Review of a minibinder design series against bacterial thioredoxin 2

The target was thioredoxin 2 from bacteria, a small protein that reduces disulfide bonds in other proteins through a W-C-G-P-C motif. The sequence used may be one domain of it.

Target sequence: MSGKYFEATDQNFQAEILNSDKVALVDFWAAWCGPCMMLGPVIEELAGDYEGKAIIAKLNVDENPNTAGQYGIRSIPTMLIIKGGKVVDQMVGALPKNMIAKKLDEHIG

The site was centred on that motif. Target residues A31, W32, C33, G34 and P35 lined one part of it, M37, M38, G40 and P41 continued along a helix, and the acidic pair E44 and E45 sat further on. W29, K58, Y5 and A94 completed the surface. It was therefore largely hydrophobic, with negative charge toward one side.

The binder was a 71-residue, three-helix minibinder.

Starting binder sequence: DKSIEEKMIEFIIKLLKSMKENGYSYDEKVIKYTFREFVKQIGIKFSKKELEKLEKEFIKKFKELAKIILQ

Co-folded model of the target and the binder:
């Protein structure tokens, strides 16, 4: 079963992403972005696969410009891996699930 | 003032142009995911029966427009 990803916002990002003791994957996206829509189902699968292991989140850049601006998001989709309140990895573009999972696993352990 | 059908067509065209510009394609998982985002964006509550009908229309229109735009 595909899992439910966390909806990250300007209001909850600090408490739920940065302050978490779990590694987080944050997908920065927008509805006008075709490649972002290709990535959507992959993020849902990862949310199921990593339930209890990592936070799998999406952040809509049109609705949450402050967080997107804070991290200098200049193209979408962009995925950030955040650990201990710091960006530890970045992936740009719609990547295959196995590549995203590999990078995420590198930081969980 | 725009009808749901007009909003749907505009949404799909904008998205397909973005896909064409970036060289990406789609499958049915992508279309269904995109439909869910479309419904969220228009902000109208639909019954289960209405959503089923709207999804069929969305998939049909997406595929029709994709044949034109993503050549």
């Amino acid at each position: 079963m595909s899992g439910k990803y966390f909806e990250a916002t300007d209001q909850n990002f600090q408490a739920e992403i940065l302050n978490s003791d779990k590694v987080a994957l944050v997908d920065f996206w927008a509805a006008w972005c075709g490649p972002c829509m290709m990535l959507g189902p992959v993020i849902e699968e990862l949310a199921g696969d990593y339930e209890g292991k990592a936070i799998i989140a999406k952040l809509n850049v049109d609705e949450n410009p402050n967080t997107a601006g804070q991290y200098g998001i200049r193209s979408i989709p962009t995925m950030l891996i955040i650990k201990g309140g710091k960006v530890v990895d970045q992936m740009v573009g719609a990547l295959p699930k196995n590549m995203i999972a590999k990078k995420l696993d590198e930081h969980i352990g | 003032d725009k009808s749901i059908e007009e909003k749907m067509i505009e949404f799909i065209i904008k998205l397909l142009k973005s896909m064409k510009e970036n060289g990406y394609s789609y499958d049915e998982k992508v279309i269904k995911y995109t439909f869910r985002e479309f419904v969220k964006q228009i902000g109208i509550k639909f019954s289960k029966k209405e959503l089923e009908k709207l999804e069929k229309e969305f998939i049909k229109k997406f595929k029709e427009l994709a044949k034109i735009i993503l050549q």

In the starting model, binder helix 1 placed K14 and L15 against target W32, with L15 also reaching M37. S18 hydrogen-bonded to the backbone of G34, M19 packed on G34, and N22 on P35. In the loop that followed, Y24 covered P35, M38 and A94. Helix 2 supplied V30 against M38, Y33 against M37, G40, P41 and E44 with a hydrogen bond to K58, and E37 against W29 and M37. K29 and R36 formed salt bridges with E45 and E44, while K40 bonded with Y5 and E7. The structures were predicted, and whether a change helped or hurt was likewise judged by computation, from a model's confidence in the interface; nothing was measured.

The first variant carried L15I and Q41K, and its predicted affinity increased, so it became the incumbent. On helix 1, I15 kept the contacts L15 had made with target W32 and M37. On helix 2, Q41 had only grazed A31, and K41 made no lasting contact. The gain may reflect a better fit of the branched isoleucine, but the two changes were not separated.

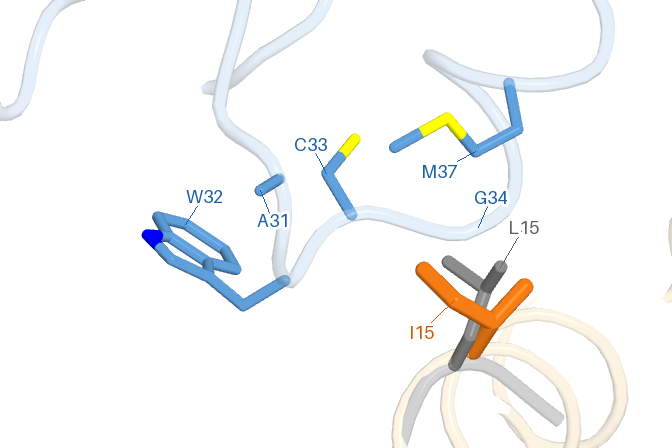
Close-up of L15I near target A31, W32, C33, G34 and M37, with the old side chain in gray, the new one in orange and the target's residues in blue. Throughout, dashed lines are the polar contacts of just the one model drawn; a bond that most other predictions lack is treated as absent in the text.

The second variant combined I15A and T34S, and was predicted to impair binding severely; the incumbent stayed. I15 had packed on target W32 and M37, and T34, on helix 2, on M37. The model no longer placed the binder dependably, so no new contacts could be read. Both changes removed hydrophobic bulk, alanine much more than serine, which probably left the site underfilled.

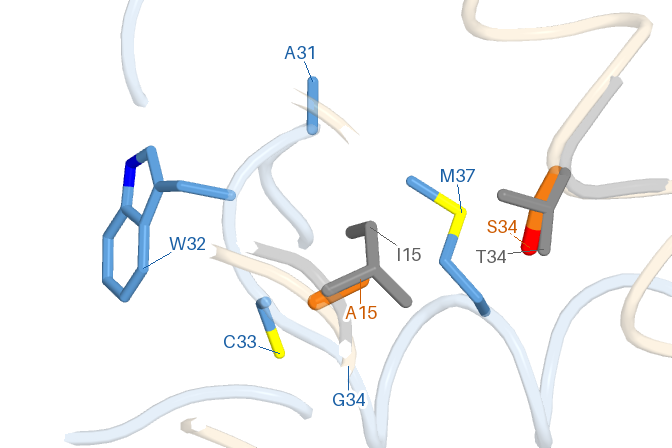
Close-up of I15A and T34S near target A31, W32, C33, G34 and M37.

Y24A, S25P and V30L were then made together on the incumbent, and the modelled interaction got much weaker, so none was kept. Y24 had covered target P35, M38 and A94 from the loop, S25 had lightly touched M38, and V30 had packed on M37 and M38. Again no reliable placement emerged. Losing the tyrosine's large aromatic ring is a likely contributor, though the trio cannot be untangled.

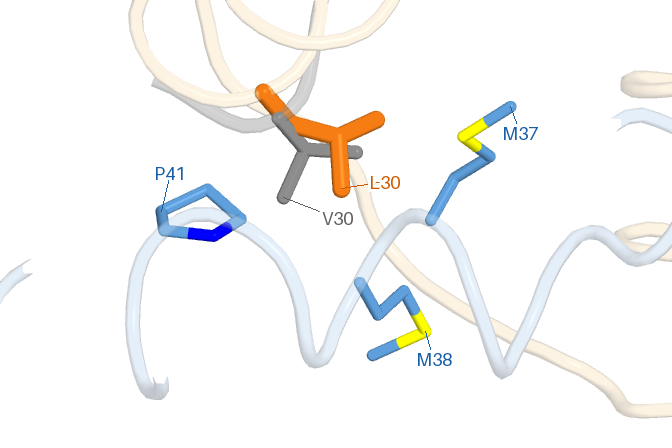
Close-up of V30L near target M37, M38 and P41.

The next variant brought Y24D, K29F and T34S. The predicted effect was strongly negative, and the incumbent was retained. Y24's ring had rested on target P35, M38 and A94; K29 had packed on P41 and paired with E45; T34 had met M37. The binding pose became unreliable. Aspartate put charge where an aromatic ring had met hydrophobic residues, and phenylalanine could not pair with E45, so either could have contributed.

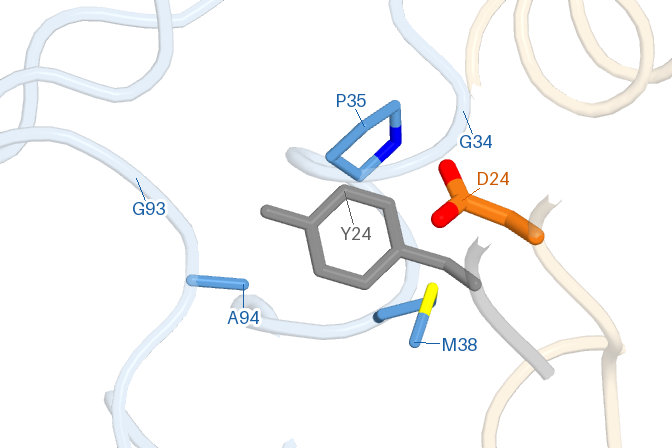
Close-up of Y24D near target G34, P35, M38, G93 and A94.

I15L, S18M and V30I followed as a set, and predicted affinity decreased sharply; the incumbent did not change. I15 and V30 had both made hydrophobic contacts, the first with target W32 and M37, the second with M37 and M38. S18 had bonded to the backbone of G34. Methionine cannot make that side-chain hydrogen bond and is far bulkier, a plausible reason for the lost pose, but not an isolated one.

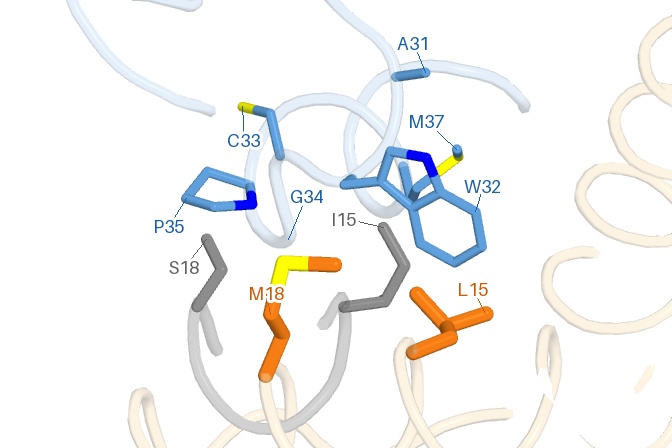
Close-up of I15L and S18M near target A31, W32, C33, G34, P35 and M37.

A variant with K14R, K29H and Y33F was expected to hurt binding badly, and was dropped. K14 had only brushed target W32 in this incumbent. K29 had joined packing on P41 to a salt bridge with E45, and Y33 had packed on M37, G40, P41 and E44 while bonding to K58. Phenylalanine keeps the ring but lacks the hydroxyl needed for that bond, and histidine is less reliably charged than lysine. With the pose lost, their shares remained unknown.

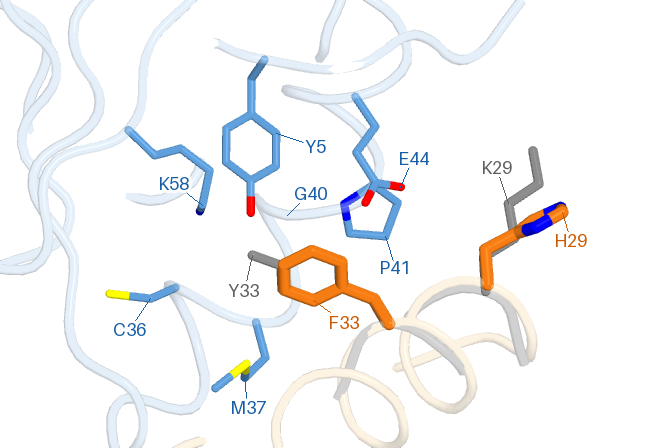
Close-up of Y33F and K29H near target Y5, C36, M37, G40, P41, E44 and K58.

Y24F, K29R and E37L were tested together next. The modelled interaction got far weaker, leaving the incumbent in place. Y24 had packed on target P35, M38 and A94, K29 had paired with E45, and E37 had lain against W29 and M37. Phenylalanine and arginine preserved the ring and the positive charge, so the loss of E37's negative charge is a reasonable suspect, but the contacts do not settle it.

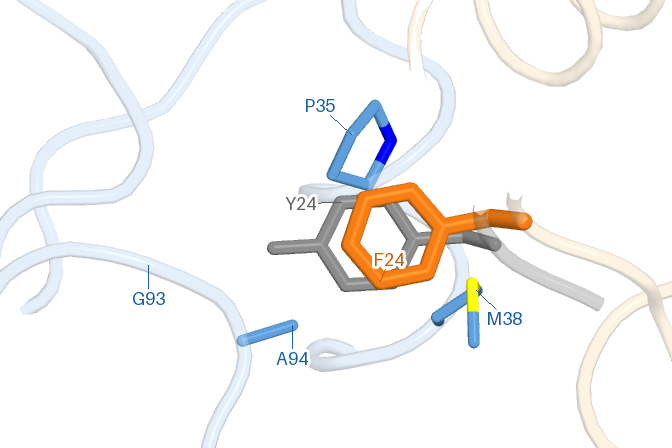
Close-up of Y24F near target P35, M38, G93 and A94.

With I15L and S18V, the variant was predicted to bind much more poorly, and the incumbent held. I15 had packed on target W32 and M37, while S18 had bonded to the backbone of G34. Valine, like methionine before it, has no polar group to make that bond. This probably mattered, although I15L was present both times and the pose was again undependable.

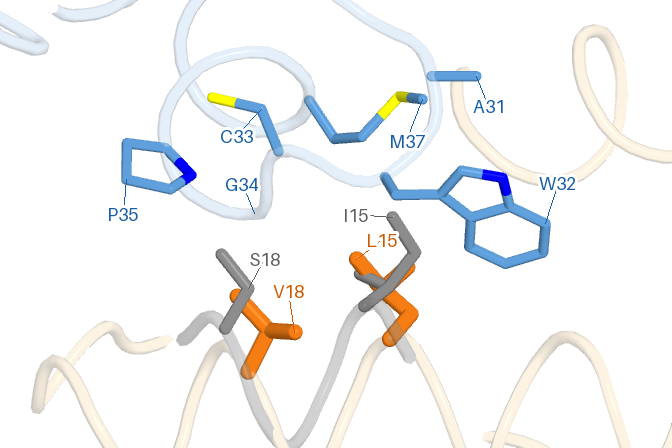
Close-up of I15L and S18V near target A31, W32, C33, G34, P35 and M37.

I15L, S25N and T34S made up the following variant, whose predicted affinity decreased, less drastically than in the preceding failures; it was not adopted. Here the pose survived. L15 still packed on target M37 but lost W32, and S34 only grazed M37 where T34 had packed. N25 touched M38 as lightly as S25 had, and E37 gained a hydrogen bond to Y5. The thinner hydrophobic contact likely outweighed that gain.

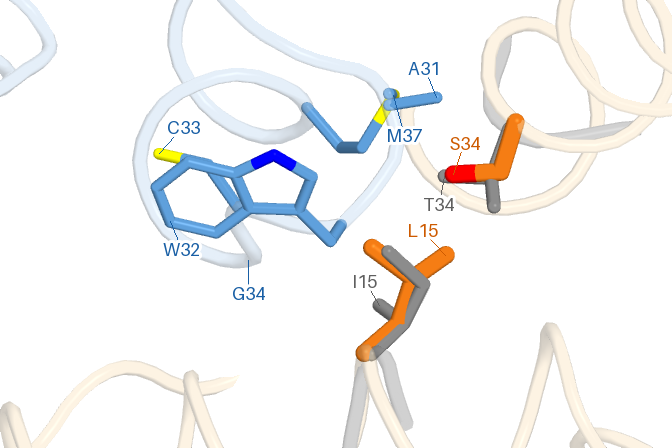
Close-up of I15L and T34S near target A31, W32, C33, G34 and M37.

The incumbent then received M19L, S25N and D27S, and the predicted effect was positive, so all three changes were carried forward. M19 had packed on target G34 from helix 1; L19 kept that contact and added M38. N25 still touched M38 only lightly, and position 27 had no lasting contact before or after. The extra hydrophobic contact from L19 is the clearest visible gain, though the changes were not tested apart.

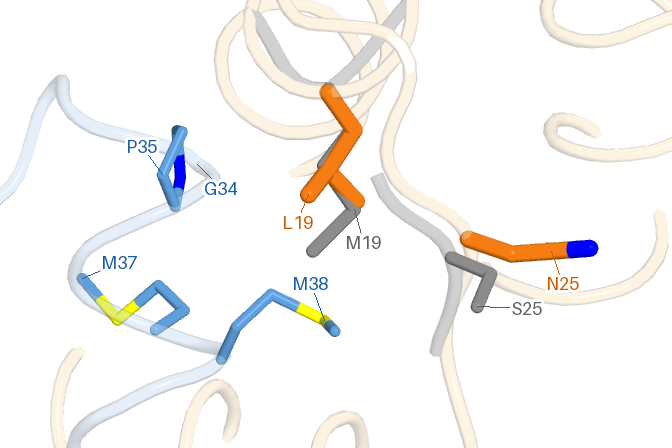
Close-up of M19L and S25N near target G34, P35, M37 and M38.

F11Y was made alone, and was predicted to improve binding; it joined the incumbent. F11, on helix 1, had only skimmed target A31 and M37. Y11 packed on A31 and hydrogen-bonded to its backbone. The added hydroxyl, which made a polar contact possible while the ring stayed, probably accounts for the gain.

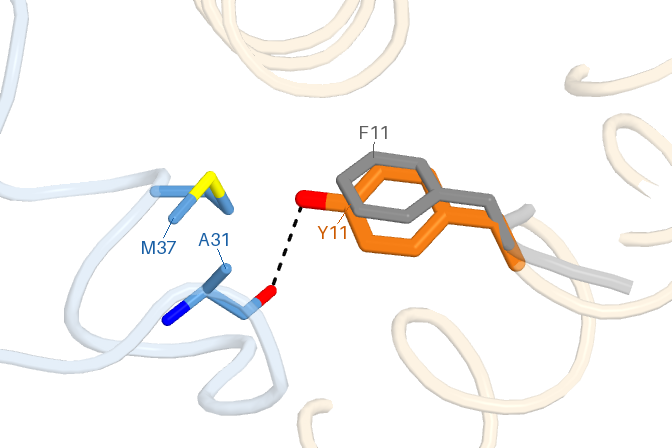
Close-up of F11Y near target A31 and M37.

K29Y, also a single change, was expected to hurt binding greatly, and the incumbent was kept. On helix 2, K29 had packed on target P41 and formed a salt bridge with E45. Y29 still packed on P41, but the salt bridge was gone. Since nothing else was altered, the result points to the positive charge as what mattered here.

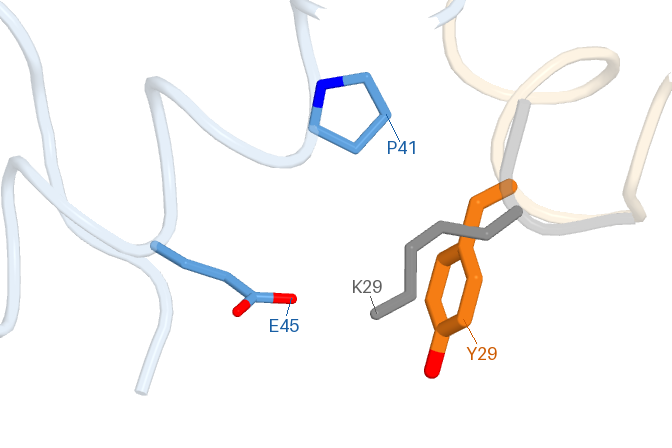
Close-up of K29Y near target P41 and E45.

I59M, on helix 3, left predicted affinity essentially unchanged, and the incumbent stayed. Neither I59 nor M59 had a lasting target contact, which fits the flat result: both are hydrophobic side chains away from the interface.

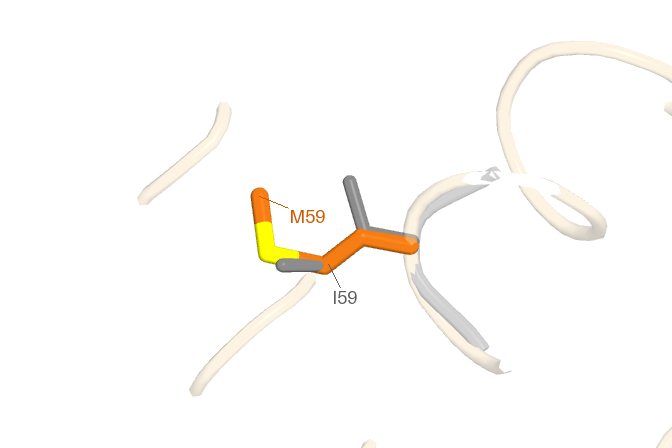
Close-up of I59M, with no target residue near enough to be drawn.

K14R, L19F and R36Y were combined in the next variant. It was predicted to bind far less well, and the incumbent remained. R14 packed on target W32 as K14 had, and F19 kept L19's contacts with G34 and M38. Y36, however, lost the salt bridge R36 had made with E44, and I15 no longer packed on M37. The missing charge pair is a likely part of the cause, with the bulkier F19 another possibility.

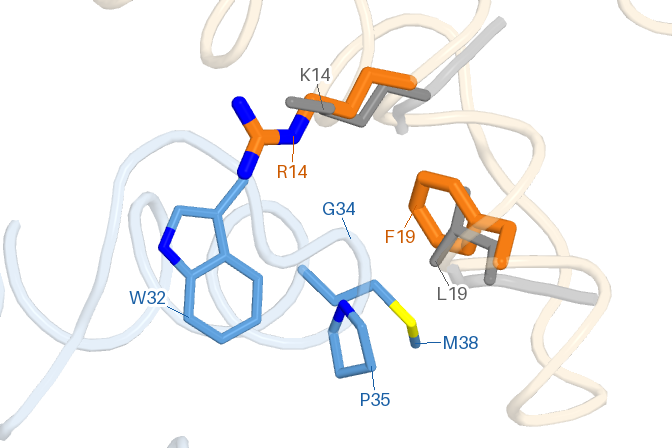
Close-up of L19F and K14R near target W32, G34, P35 and M38.

A variant with K14L, I31A and I59M followed; the modelled interaction got stronger, and it became the incumbent. L14 packed on target W32, as K14 had, while positions 31 and 59 had no lasting contact before or after. A hydrophobic side chain suits a tryptophan surface better than a charged one, so K14L may have helped, but the contact list barely explains the gain and I31A cannot be excluded.

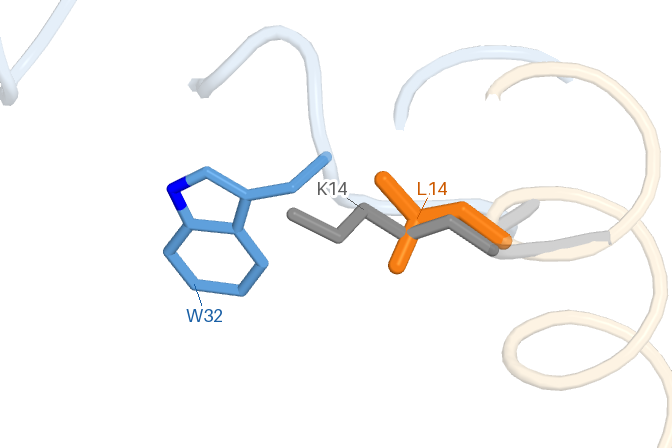
Close-up of K14L near target W32.

Y24F was then tested by itself, and made almost no difference to predicted binding; the incumbent kept Y24. In this incumbent, Y24 packed on target P35, M38 and A94 and hydrogen-bonded to the backbone of A94. F24 kept P35 and M38 but lost both A94 contacts. The ring therefore seems to matter more than the hydroxyl.

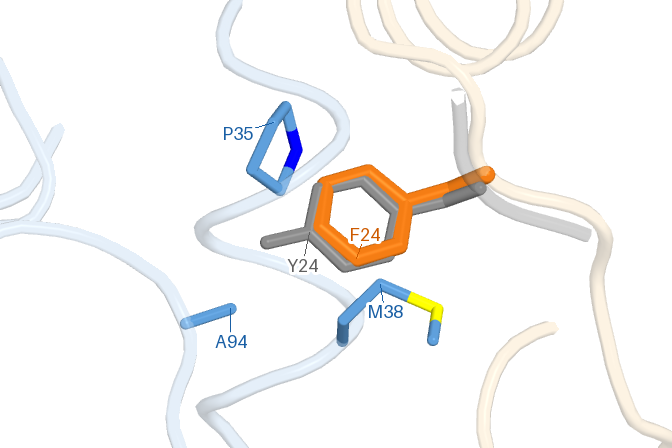
Close-up of Y24F near target P35, M38 and A94.

L14Y, I15Y and Y33L were made together, and the variant was predicted to impair binding severely, so it was set aside. L14 had packed on target W32, I15 on W32, G34 and M37, and Y33 on M37, G40, P41 and E44 with a bond to K58. No trustworthy pose remained. Leucine cannot make Y33's hydrogen bond, and two tyrosines added much bulk on helix 1; either might have been responsible.

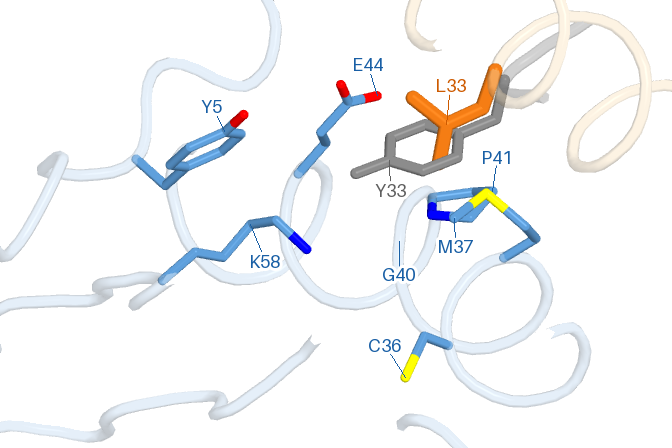
Close-up of Y33L, laid onto the earlier design's pose, near target Y5, C36, M37, G40, P41, E44 and K58.

The overall best was thus the variant that introduced K14L, I31A and I59M, on top of the earlier carried changes. Its predicted binding was far better than the starting design's, with a confidently modelled interface.

Final binder sequence: DKSIEEKMIEYIILILKSLKENGYNYSEKVAKYTFREFVKKIGIKFSKKELEKLEKEFMKKFKELAKIILQ

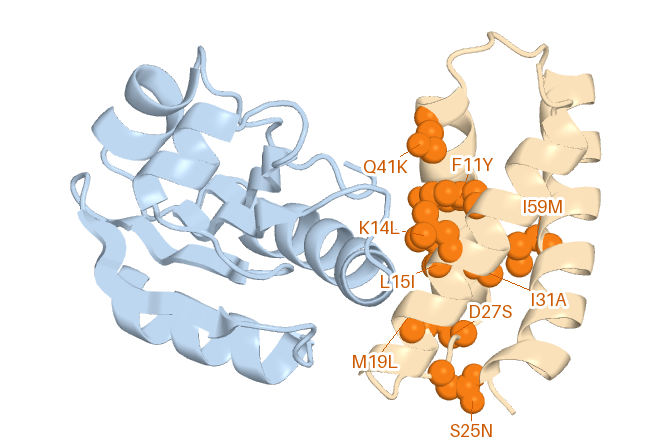
The whole final complex, with the target in pale blue, the binder in pale orange and the side chains that differ from the start as orange spheres.

Taken together, the predictions favor a binder that sets a compact hydrophobic face on target W32, G34, M37 and M38 and surrounds it with well-placed polar and charged groups. On helix 1, they favor leucine at 14 and 19 and isoleucine at 15; alanine, leucine and tyrosine at 15 all appeared in losing variants, though never alone. Small, polar S18 should stay, since both hydrophobic replacements came with large losses, again in company. Y11 is the better supported choice over phenylalanine, having been tested singly. At 24 an aromatic ring appears sufficient, while alanine and aspartate are best avoided.

On helix 2, K29 has the firmest case: without its positive charge facing E45, predicted binding fell sharply even though packing on P41 survived. R36 probably plays a similar part with E44. Y33, which joins broad packing to a bond with K58, is best left alone, as are V30, T34 and E37, whose replacements were all tried only in losing combinations. The things to avoid are lost positive charge beside E44 and E45, lost hydrophobic bulk against W32 and M37, and oversized side chains where helix 1 lies close to G34.